# Tuning an antibody Fv against a DUF3572 protein

The target is a DUF3572 domain-containing protein from Pacificimonas, or possibly one domain of it.

Target sequence: MLQSGSQDAQIVALRALTYILTEEKRAARFLSLTGYGVDDLRQAADSPQVQQAVFAFLAGYEPDLLGCAEELDMTPEELAAYAQPDRAEI

Starting Fv: VH: DVKLVESGGGLVKLGGSLKLSCAASGFDFDLDAMSWVRQTPEKRLELVAVIANDGDQKYYPDTVKGRFTISRDNAQNTLYLQMSSLKSEDTALYYCARNEVEGSGVTLYWGQGTTLTVSS VL: DVVMTQTPLSLPVSLGDQASISCRSSQSLLHIGGINNLHWYLQKPGQSPKLLIYKASNRASGVPDRFSGSGSGTDFTLKISRVEAEDLGVYFCSQYYWLRPTFGGGTKLEIK

Predicted complex (target, then binder):
């Protein structure tokens, strides 16, 4: 996986959003909690607001966090760190 | 007409437990997330809990995490709040609220409220 | 969490006065497409909160046009052009980003 600074977080967020949207029940839960429309996500999937919502959504439900981490080939701890406002580097 | 009716409030001693209920009607209950929001005696509004439409995802602020459990029964159109280890700071008017999706945003539709008083 | 700061906390008025209430958020509420996810609720005495303004400037159904909302990003204002007795109560601003609603501290609109 190719990574660099803020682009790494953006790439992780886009992959996580894709994971969220690939299963109908999970996608419906995301949309109902955030209030986002599908068209808004298509236009702004890489926006900071959507990225923050994606990471908050995963951090709020361990089965989704674990499933997403497995799909992205990351540890759950690594993925959860993106949800912290004061993200710990390591 | 959308209607949310809370019940189960009362007077409870420090450390006690109580379960609140909210009967919902007038909308498709299983399509919306739901919230409990409380209003302190000082009239401040504080989120207590949020539950996703299907019941699978829940959020609690640190002030109640570990002591309160939000749940829902979509077959009975009912929202619940199980409270335990009650503290004096939990004294408040508790509102059931429907999370209404409005395009790209969420607003709240509030019930009538039920009062919890925690005494020593 | 997004912190919402309302001023003033108490706003004494005479009937017929103009009133203005400020709300500031700790981070931008501006969403894509120019939409601000900032909402106003009015809690009249003895009642539950009811939606007054949504997305910064849209009046909810049945809300008179003497109410107007404005602002963008982090700074928002609710104005009442001519206060009537039915407008008295506590006004709350609110946001619902990041899966969690947060609320301003409230502004009590009351008679001098």
């Amino acid at each position: 996986m190719l990574q660099s600074g803020s682009q790494d977080a953006q790439i992780v967020a886009l992959r996580a959003l894709t994971y969220i949207l690939t299963e109908e029940k999970r996608a419906a839960r995301f949309l109902s909690l955030t209030g986002y429309g599908v068209d808004d996500l298509r236009q702004a999937a890489d926006s900071p607001q959507v990225q923050q919502a994606v990471f908050a959504f995963l951090a709020g439900y361990e089965p989704d966090l674990l499933g997403c981490a497995e799909e992205l080939d990351m540890t759950p701890e690594e993925l959860a760190a993106y949800a912290q406002p004061d993200r710990a580097e390591i | 007409d959308v209607k949310l009716v809370e019940s189960g409030g009362g007077l409870v001693k420090l450390g006690g437990s109580l379960k609140l209920s909210c009967a919902a009607s007038g909308f498709d209950f299983d399509l919306d997330a739901m919230s409990w929001v409380r209003q302190t005696p000082e009239k401040r509004l504080e989120l207590v809990a949020v539950i996703a439409n299907d019941g699978d995802q829940k959020y609690y602020p640190d002030t109640v995490k570990g002591r309160f459990t939000i749940s829902r029964d979509n077959a009975q159109n009912t929202l619940y709040l199980q409270m335990s280890s009650l503290k004096s700071e939990d004294t408040a008017l508790y509102y059931c609220a429907r999370n209404e999706v409005e395009g790209s945003g969420v607003t709240l539709y509030w019930g009538q409220g039920t009062t919890l008083t925690v005494s020593s | 969490d997004v912190v919402m700061t309302q001023t003033p906390l108490s706003l004494p008025v005479s009937l017929g006065d103009q009133a203005s209430i400020s709300c500031r958020s700790s981070q931008s509420l501006l969403h894509i497409g120019g939409i601000n996810n900032l909402h106003w609720y009015l809690q009249k005495p003895g009642q539950s909160p009811k939606l007054l303004i949504y997305k910064a400037s849209n009046r909810a159904s049945g809300v008179p046009d003497r109410f107007s909302g404005s602002g963008s990003g982090t700074d928002f204002t609710l104005k009442i052009s001519r206060v009537e007795a039915e407008d008295l109560g506590v006004y709350f601003c609110s946001q619902y980003y990041w899966l969690r609603p947060t609320f301003g501290g409230g502004t009590k609109l009351e008679i001098k």

The site is mostly helical, spanning K25 to L33, D40 to A44 and Q49 to D64, with a loop at G35 to G37 and a patch around R87. Antibody residues are marked HC (heavy chain) or LC (light chain) and numbered sequentially along each chain; unmarked residues are the target's.

All structures and binding effects here are computed, not measured. Each trial is compared with the reference, the best design so far.

## 1. What does N to Y at HC position 53 do?

It underperforms the starting design in silico. In CDR-H2, the asparagine only grazes R29 and S32, whereas the tyrosine packs against K25 and R29 and hydrogen-bonds to R29. However, the pose shifts, and HC A52 loses its packing with R29 and L33. The ring probably gains its contacts at its neighbors' expense.

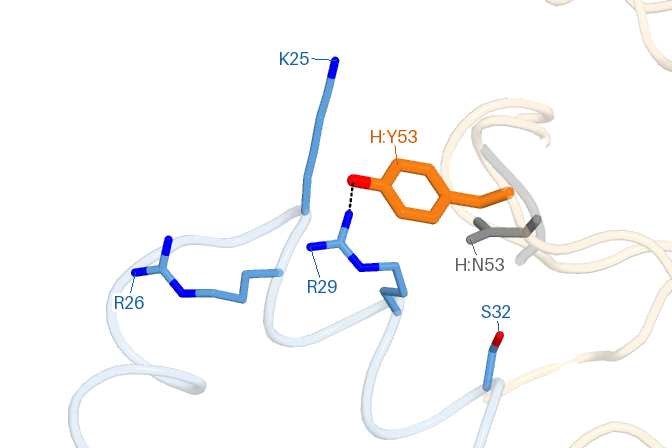
N to Y at HC position 53 near K25, R29 and S32, with the old side chain gray, the new one orange and target residues blue. In every panel, a dashed line is a polar contact in that particular model; some don't hold up in repeat predictions, and the text doesn't count them.

## 2. How do A to P at HC position 52 and L to I at LC position 99 fare?

Predicted binding is weaker. HC A52 rests against R29 and L33, while proline hardly reaches R29. In CDR-L3, leucine covers L33, T34, A56 and F57, but isoleucine keeps only L33, adding a backbone hydrogen bond there. The pose moves and HC Q57 loses F57. Either swap could be responsible.

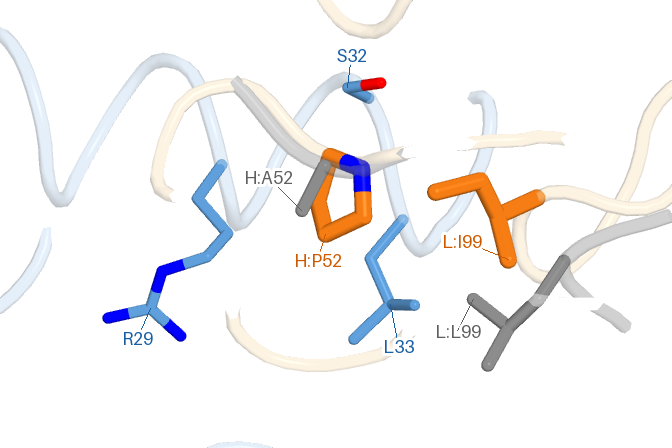
Proline at HC 52 and isoleucine at LC 99 near R29, S32 and L33, with the old binder laid onto the new pose.

## 3. What about G to Q at HC position 103 with L to V at LC position 99?

The pair is predicted to destabilize the complex. The CDR-H3 glycine skims G35 to G37, and glutamine finds no lasting partner. The shorter valine trades leucine's broad hydrophobic patch for A53 alone. Lost packing or reduced loop flexibility might explain the result.

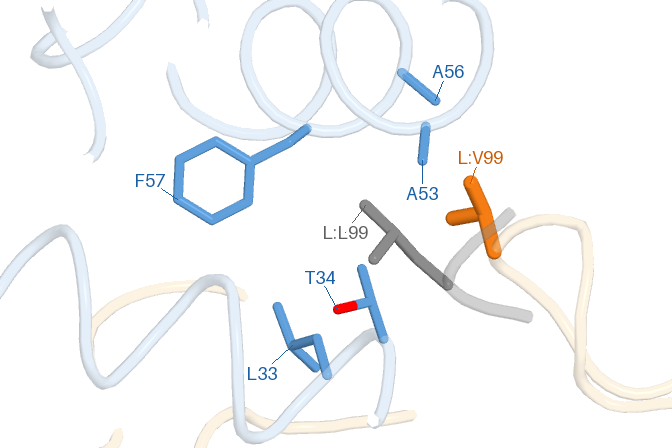
L to V at LC position 99, with L33, T34, A53, A56 and F57.

## 4. What follows from L to V at both LC positions 30 and 99?

This variant outperforms the reference in silico, and both swaps are carried forward. LC position 30, in CDR-L1, keeps its backbone hydrogen bond to Q49. LC V99 now sits against L33 alone, and neighboring LC W98 joins it there while leaving Q52. Since the same valine appears in the weaker third trial, its effect may depend on context.

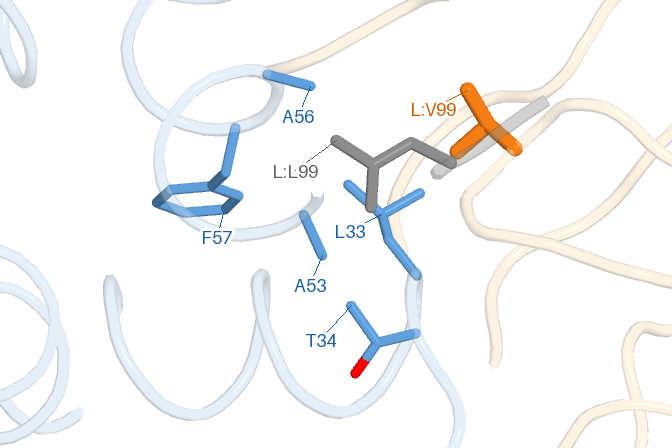
L to V at LC position 99 beside L33, T34, A53, A56 and F57.

## 5. How does the Fv respond to A to V at HC position 33 and S to N at HC position 104?

It underperforms badly in silico. In the reference, the CDR-H1 alanine lies against S32 and the CDR-H3 serine brushes G35, Y36 and D40. Both replacements are bulkier, so crowding is possible, but the variant cannot be placed reliably enough to tell.

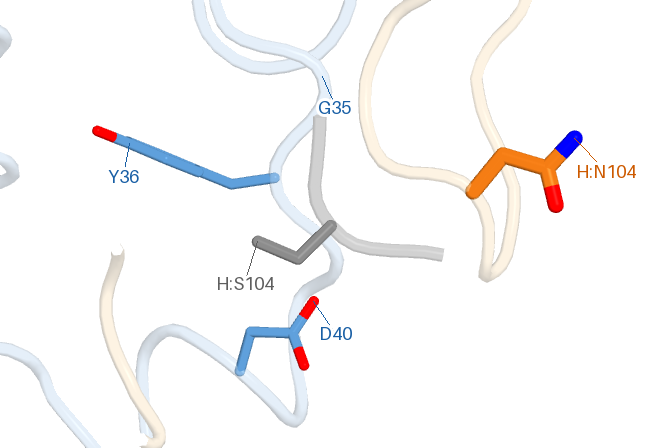
S to N at HC position 104 near G35, Y36 and D40, with the variant laid onto the earlier pose.

## 6. What comes of Y to D at LC position 97 and P to L at LC position 101?

Predicted binding is stronger, and this becomes the reference. Tyrosine's hydrogen bonds to Q49 and Q52 disappear, and aspartate only approaches R87. Neither residue at LC position 101 holds a steady contact. Elsewhere, HC S104 and LC Y96 gain hydrogen bonds to the backbones of G37 and L33, respectively. The benefit may be indirect, through a reshaped CDR-L3.

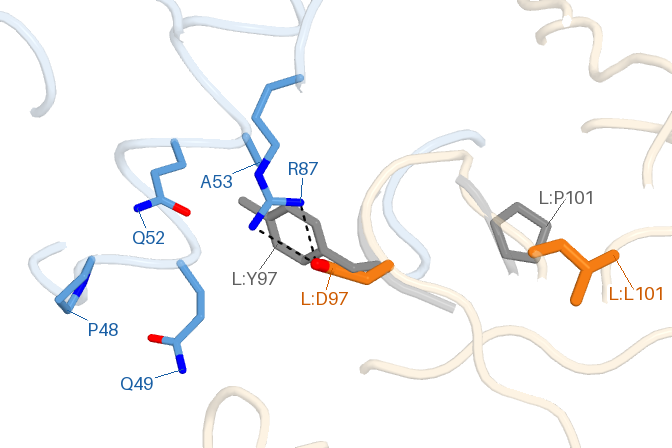
Y to D at LC position 97 and P to L at LC position 101, with Q49, Q52 and R87.

## 7. What is the effect of G to A at HC position 105?

The swap is predicted to stabilize the complex and joins the reference. Glycine's backbone hydrogen bond with G35 gives way to a faint touch, and LC H31 leaves Y36. In exchange, HC S104 packs against Y36, the HC N53 backbone bonds to S32, and framework residue HC K65 forms a salt bridge with E89. Alanine restricts backbone motion, which may settle CDR-H3 favorably.

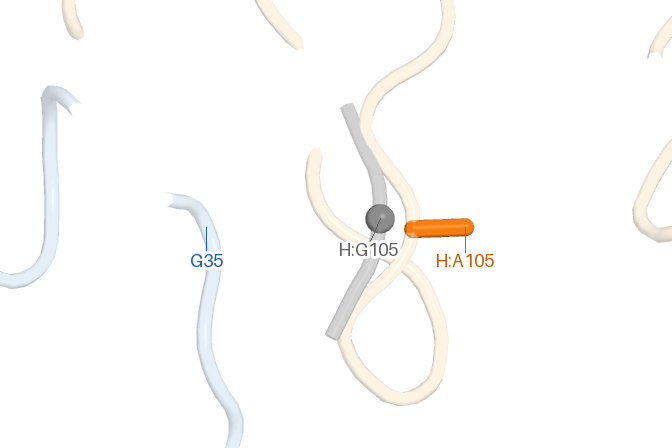
G to A at HC position 105, next to G35.

## 8. How does S to Q at HC position 104 compare?

Here predicted binding weakens. Serine packs against Y36 and D40 and hydrogen-bonds to both D40 and the G37 backbone. Glutamine retains only the D40 interactions. Its longer side chain probably puts the polar group too far out to serve this tight loop.

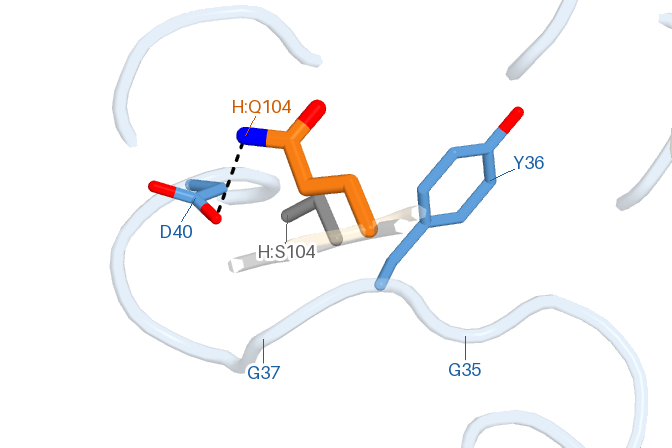
S to Q at HC position 104, with G35, Y36, G37 and D40.

## 9. What happens with N to F at HC position 53 and Q to R at HC position 57?

The modelled complex is greatly destabilized. HC N53 now hydrogen-bonds to S32, which a phenylalanine side chain cannot do. HC Q57 lies among R29, L33, F57, G60 and Y61, bonding to R29 and the F57 backbone. Arginine would bring a positive charge beside R29, but without a trustworthy pose these explanations remain guesses.

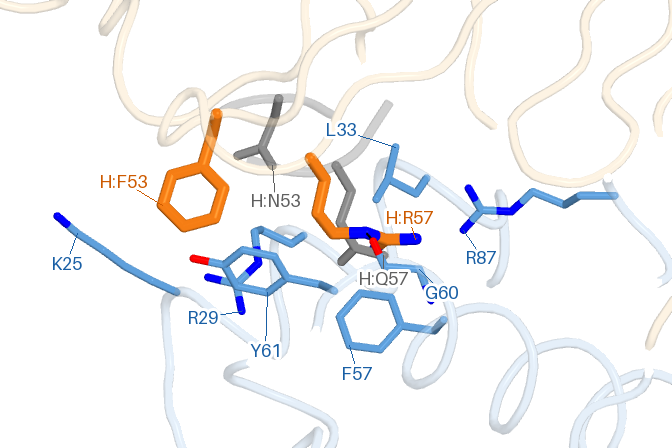
Phenylalanine at HC 53 and arginine at HC 57, with K25, R29, L33, F57 and Y61.

## 10. Where do D to F at HC position 56 and S to T at HC position 104 lead?

They underperform in silico. Phenylalanine packs against R29 and Y61 but gives up aspartate's salt bridge to K25 and hydrogen bond to Y61. Threonine keeps a hydroxyl yet makes only glancing contact with G35, G37 and D40, perhaps because of its branching. Both positions lose polar bonds, so either could matter.

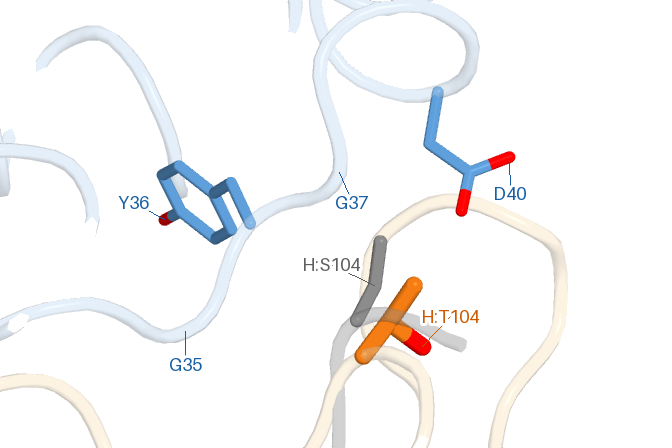
S to T at HC position 104, with G35, Y36, G37 and D40.

## 11. What do Q to D at HC position 57 and I to N at LC position 32 bring?

Predicted binding is much weaker. Aspartate forms a salt bridge with R29, but loses the F57 backbone bond and sits near the like-charged D64. In CDR-L1, isoleucine spans Y36, D40, A44 and Q49, while the polar asparagine keeps only A44. Repulsion and lost packing plausibly outweigh the new ion pair.

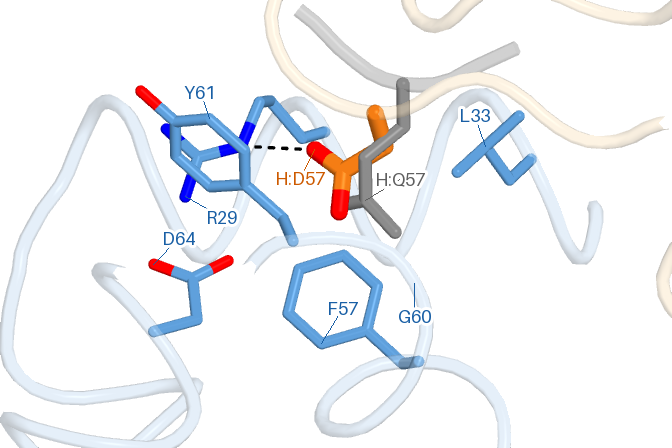
Q to D at HC position 57, with R29, F57, Y61 and D64.

## 12. How do V to R at HC position 106 and I to V at LC position 32 perform?

Together they are predicted to destabilize the complex. The CDR-H3 valine scarcely meets T34 and G35; arginine packs against both and bonds to the L33 and T34 backbones. Meanwhile, the shortened LC side chain loses Q49, and HC S104 loses its G37 bond. The added contacts apparently fail to compensate.

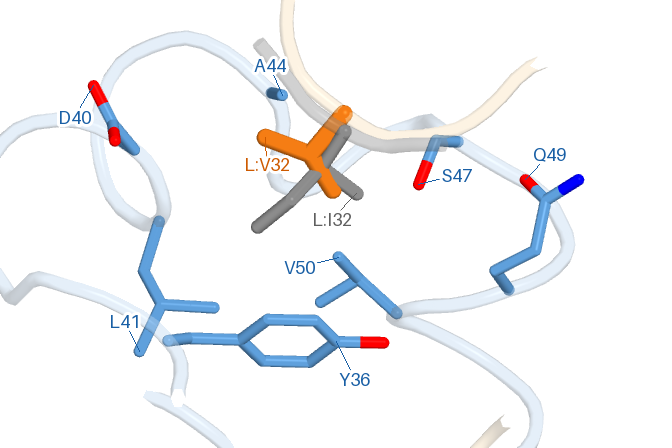
I to V at LC position 32, with Y36, D40, A44 and Q49.

## 13. What about Q to N at HC position 57 with R to K at LC position 100?

This conservative pair underperforms in silico. Asparagine preserves glutamine's hydrogen bonds but no longer packs against R29 or G60. LC R100 lies against R87 despite their shared charge, while lysine makes no persistent contact, and LC W98 also loses R87. Reach and packing may matter as well as chemical class.

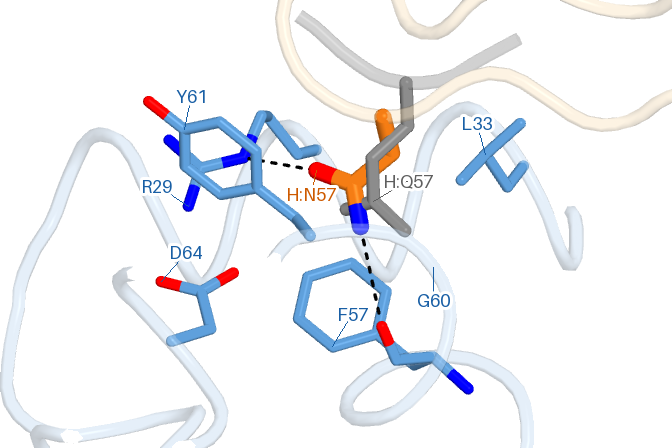
Q to N at HC position 57, with R29, F57, G60 and Y61.

## 14. What results from Q to E at HC position 57 and V to L at HC position 101?

Predicted binding falls sharply. Glutamate has glutamine's shape but loses the hydrogen bonds to R29 and F57, and places a negative charge near D64. In CDR-H3, leucine barely reaches G35, where valine packs. The echo of the aspartate trial suggests that acids suit HC position 57 poorly, though neither is tested alone.

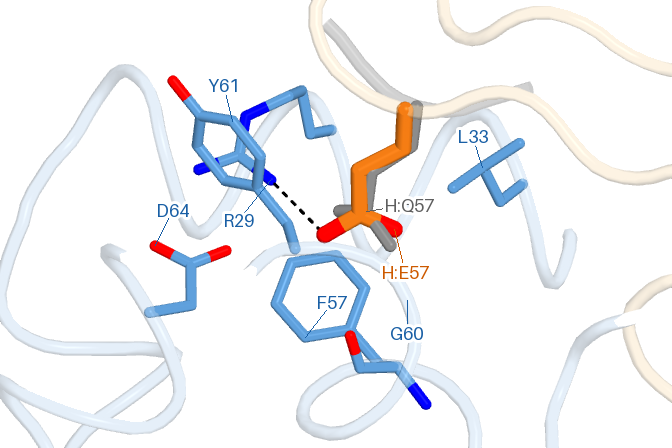
Q to E at HC position 57, with R29, F57, Y61 and D64.

## 15. What do A to Y at HC position 52 and D to W at LC position 97 do?

The variant underperforms by a wide margin in silico. The alanine fits against R29 and L33, and the aspartate lightly touches R87. Large rings may overcrowd either spot, but no dependable binding arrangement emerges to show which.

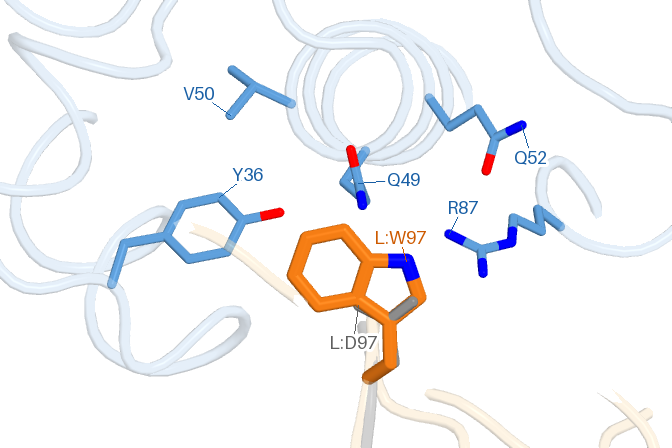
D to W at LC position 97 near Q49, Q52 and R87, with the variant laid onto the earlier pose.

## 16. How do Y to H at LC position 96 and R to L at LC position 100 fare?

Their predicted binding is weaker. Tyrosine hydrogen-bonds to the L33 backbone, which the shorter histidine only grazes. Leucine keeps the packing with R87 and removes the like-charge pairing, but any relief seems insufficient. HC K65 also loses its bridge to E89.

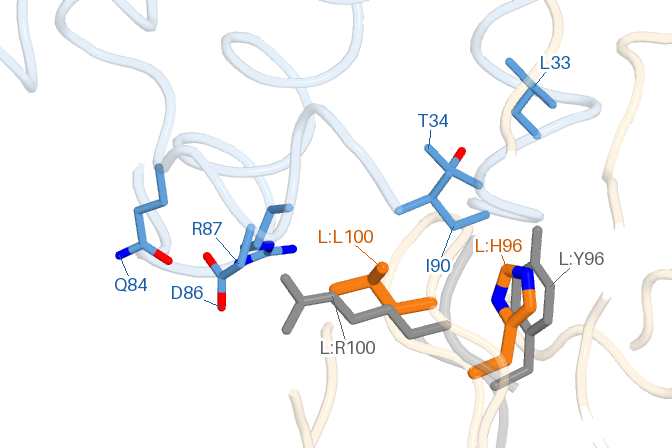
Histidine at LC 96 and leucine at LC 100, with L33, T34 and R87.

## What does this target want from a binder?

The best design comes from trial 7 and far outperforms the start in silico, with a confidently modelled interface. It carries valine at LC positions 30 and 99, aspartate at LC 97, leucine at LC 101 and alanine at HC 105.

Final Fv: VH: DVKLVESGGGLVKLGGSLKLSCAASGFDFDLDAMSWVRQTPEKRLELVAVIANDGDQKYYPDTVKGRFTISRDNAQNTLYLQMSSLKSEDTALYYCARNEVEGSAVTLYWGQGTTLTVSS VL: DVVMTQTPLSLPVSLGDQASISCRSSQSLVHIGGINNLHWYLQKPGQSPKLLIYKASNRASGVPDRFSGSGSGTDFTLKISRVEAEDLGVYFCSQYDWVRLTFGGGTKLEIK

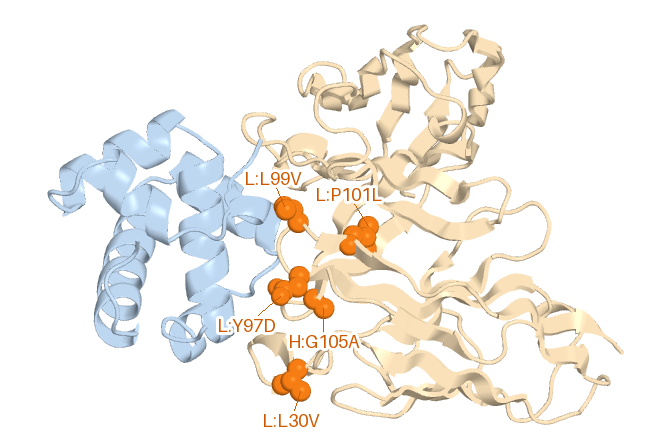
The final complex, with the target pale blue, the binder pale orange and changed side chains as orange spheres.

The predictions favor hydrophobic cover over L33, T34, A56 and F57, supplied by LC W98 with LC V99 at L33, and an isoleucine at LC 32 across Y36 and A44. They favor acidic HC D54 and HC D56 facing R29 and K25, but a neutral glutamine at HC 57, where D64 is near. Compact residues suit HC A52, HC N53 and HC S104, while LC Y96 reaches the L33 backbone and alanine beats glycine at HC 105.

They argue against rings at HC 52 or 53, charge at HC 57, bulk at HC 104 and shorter side chains at LC 32. Most of this evidence comes from paired swaps; only tyrosine at HC 53, glutamine at HC 104 and alanine at HC 105 are tested alone.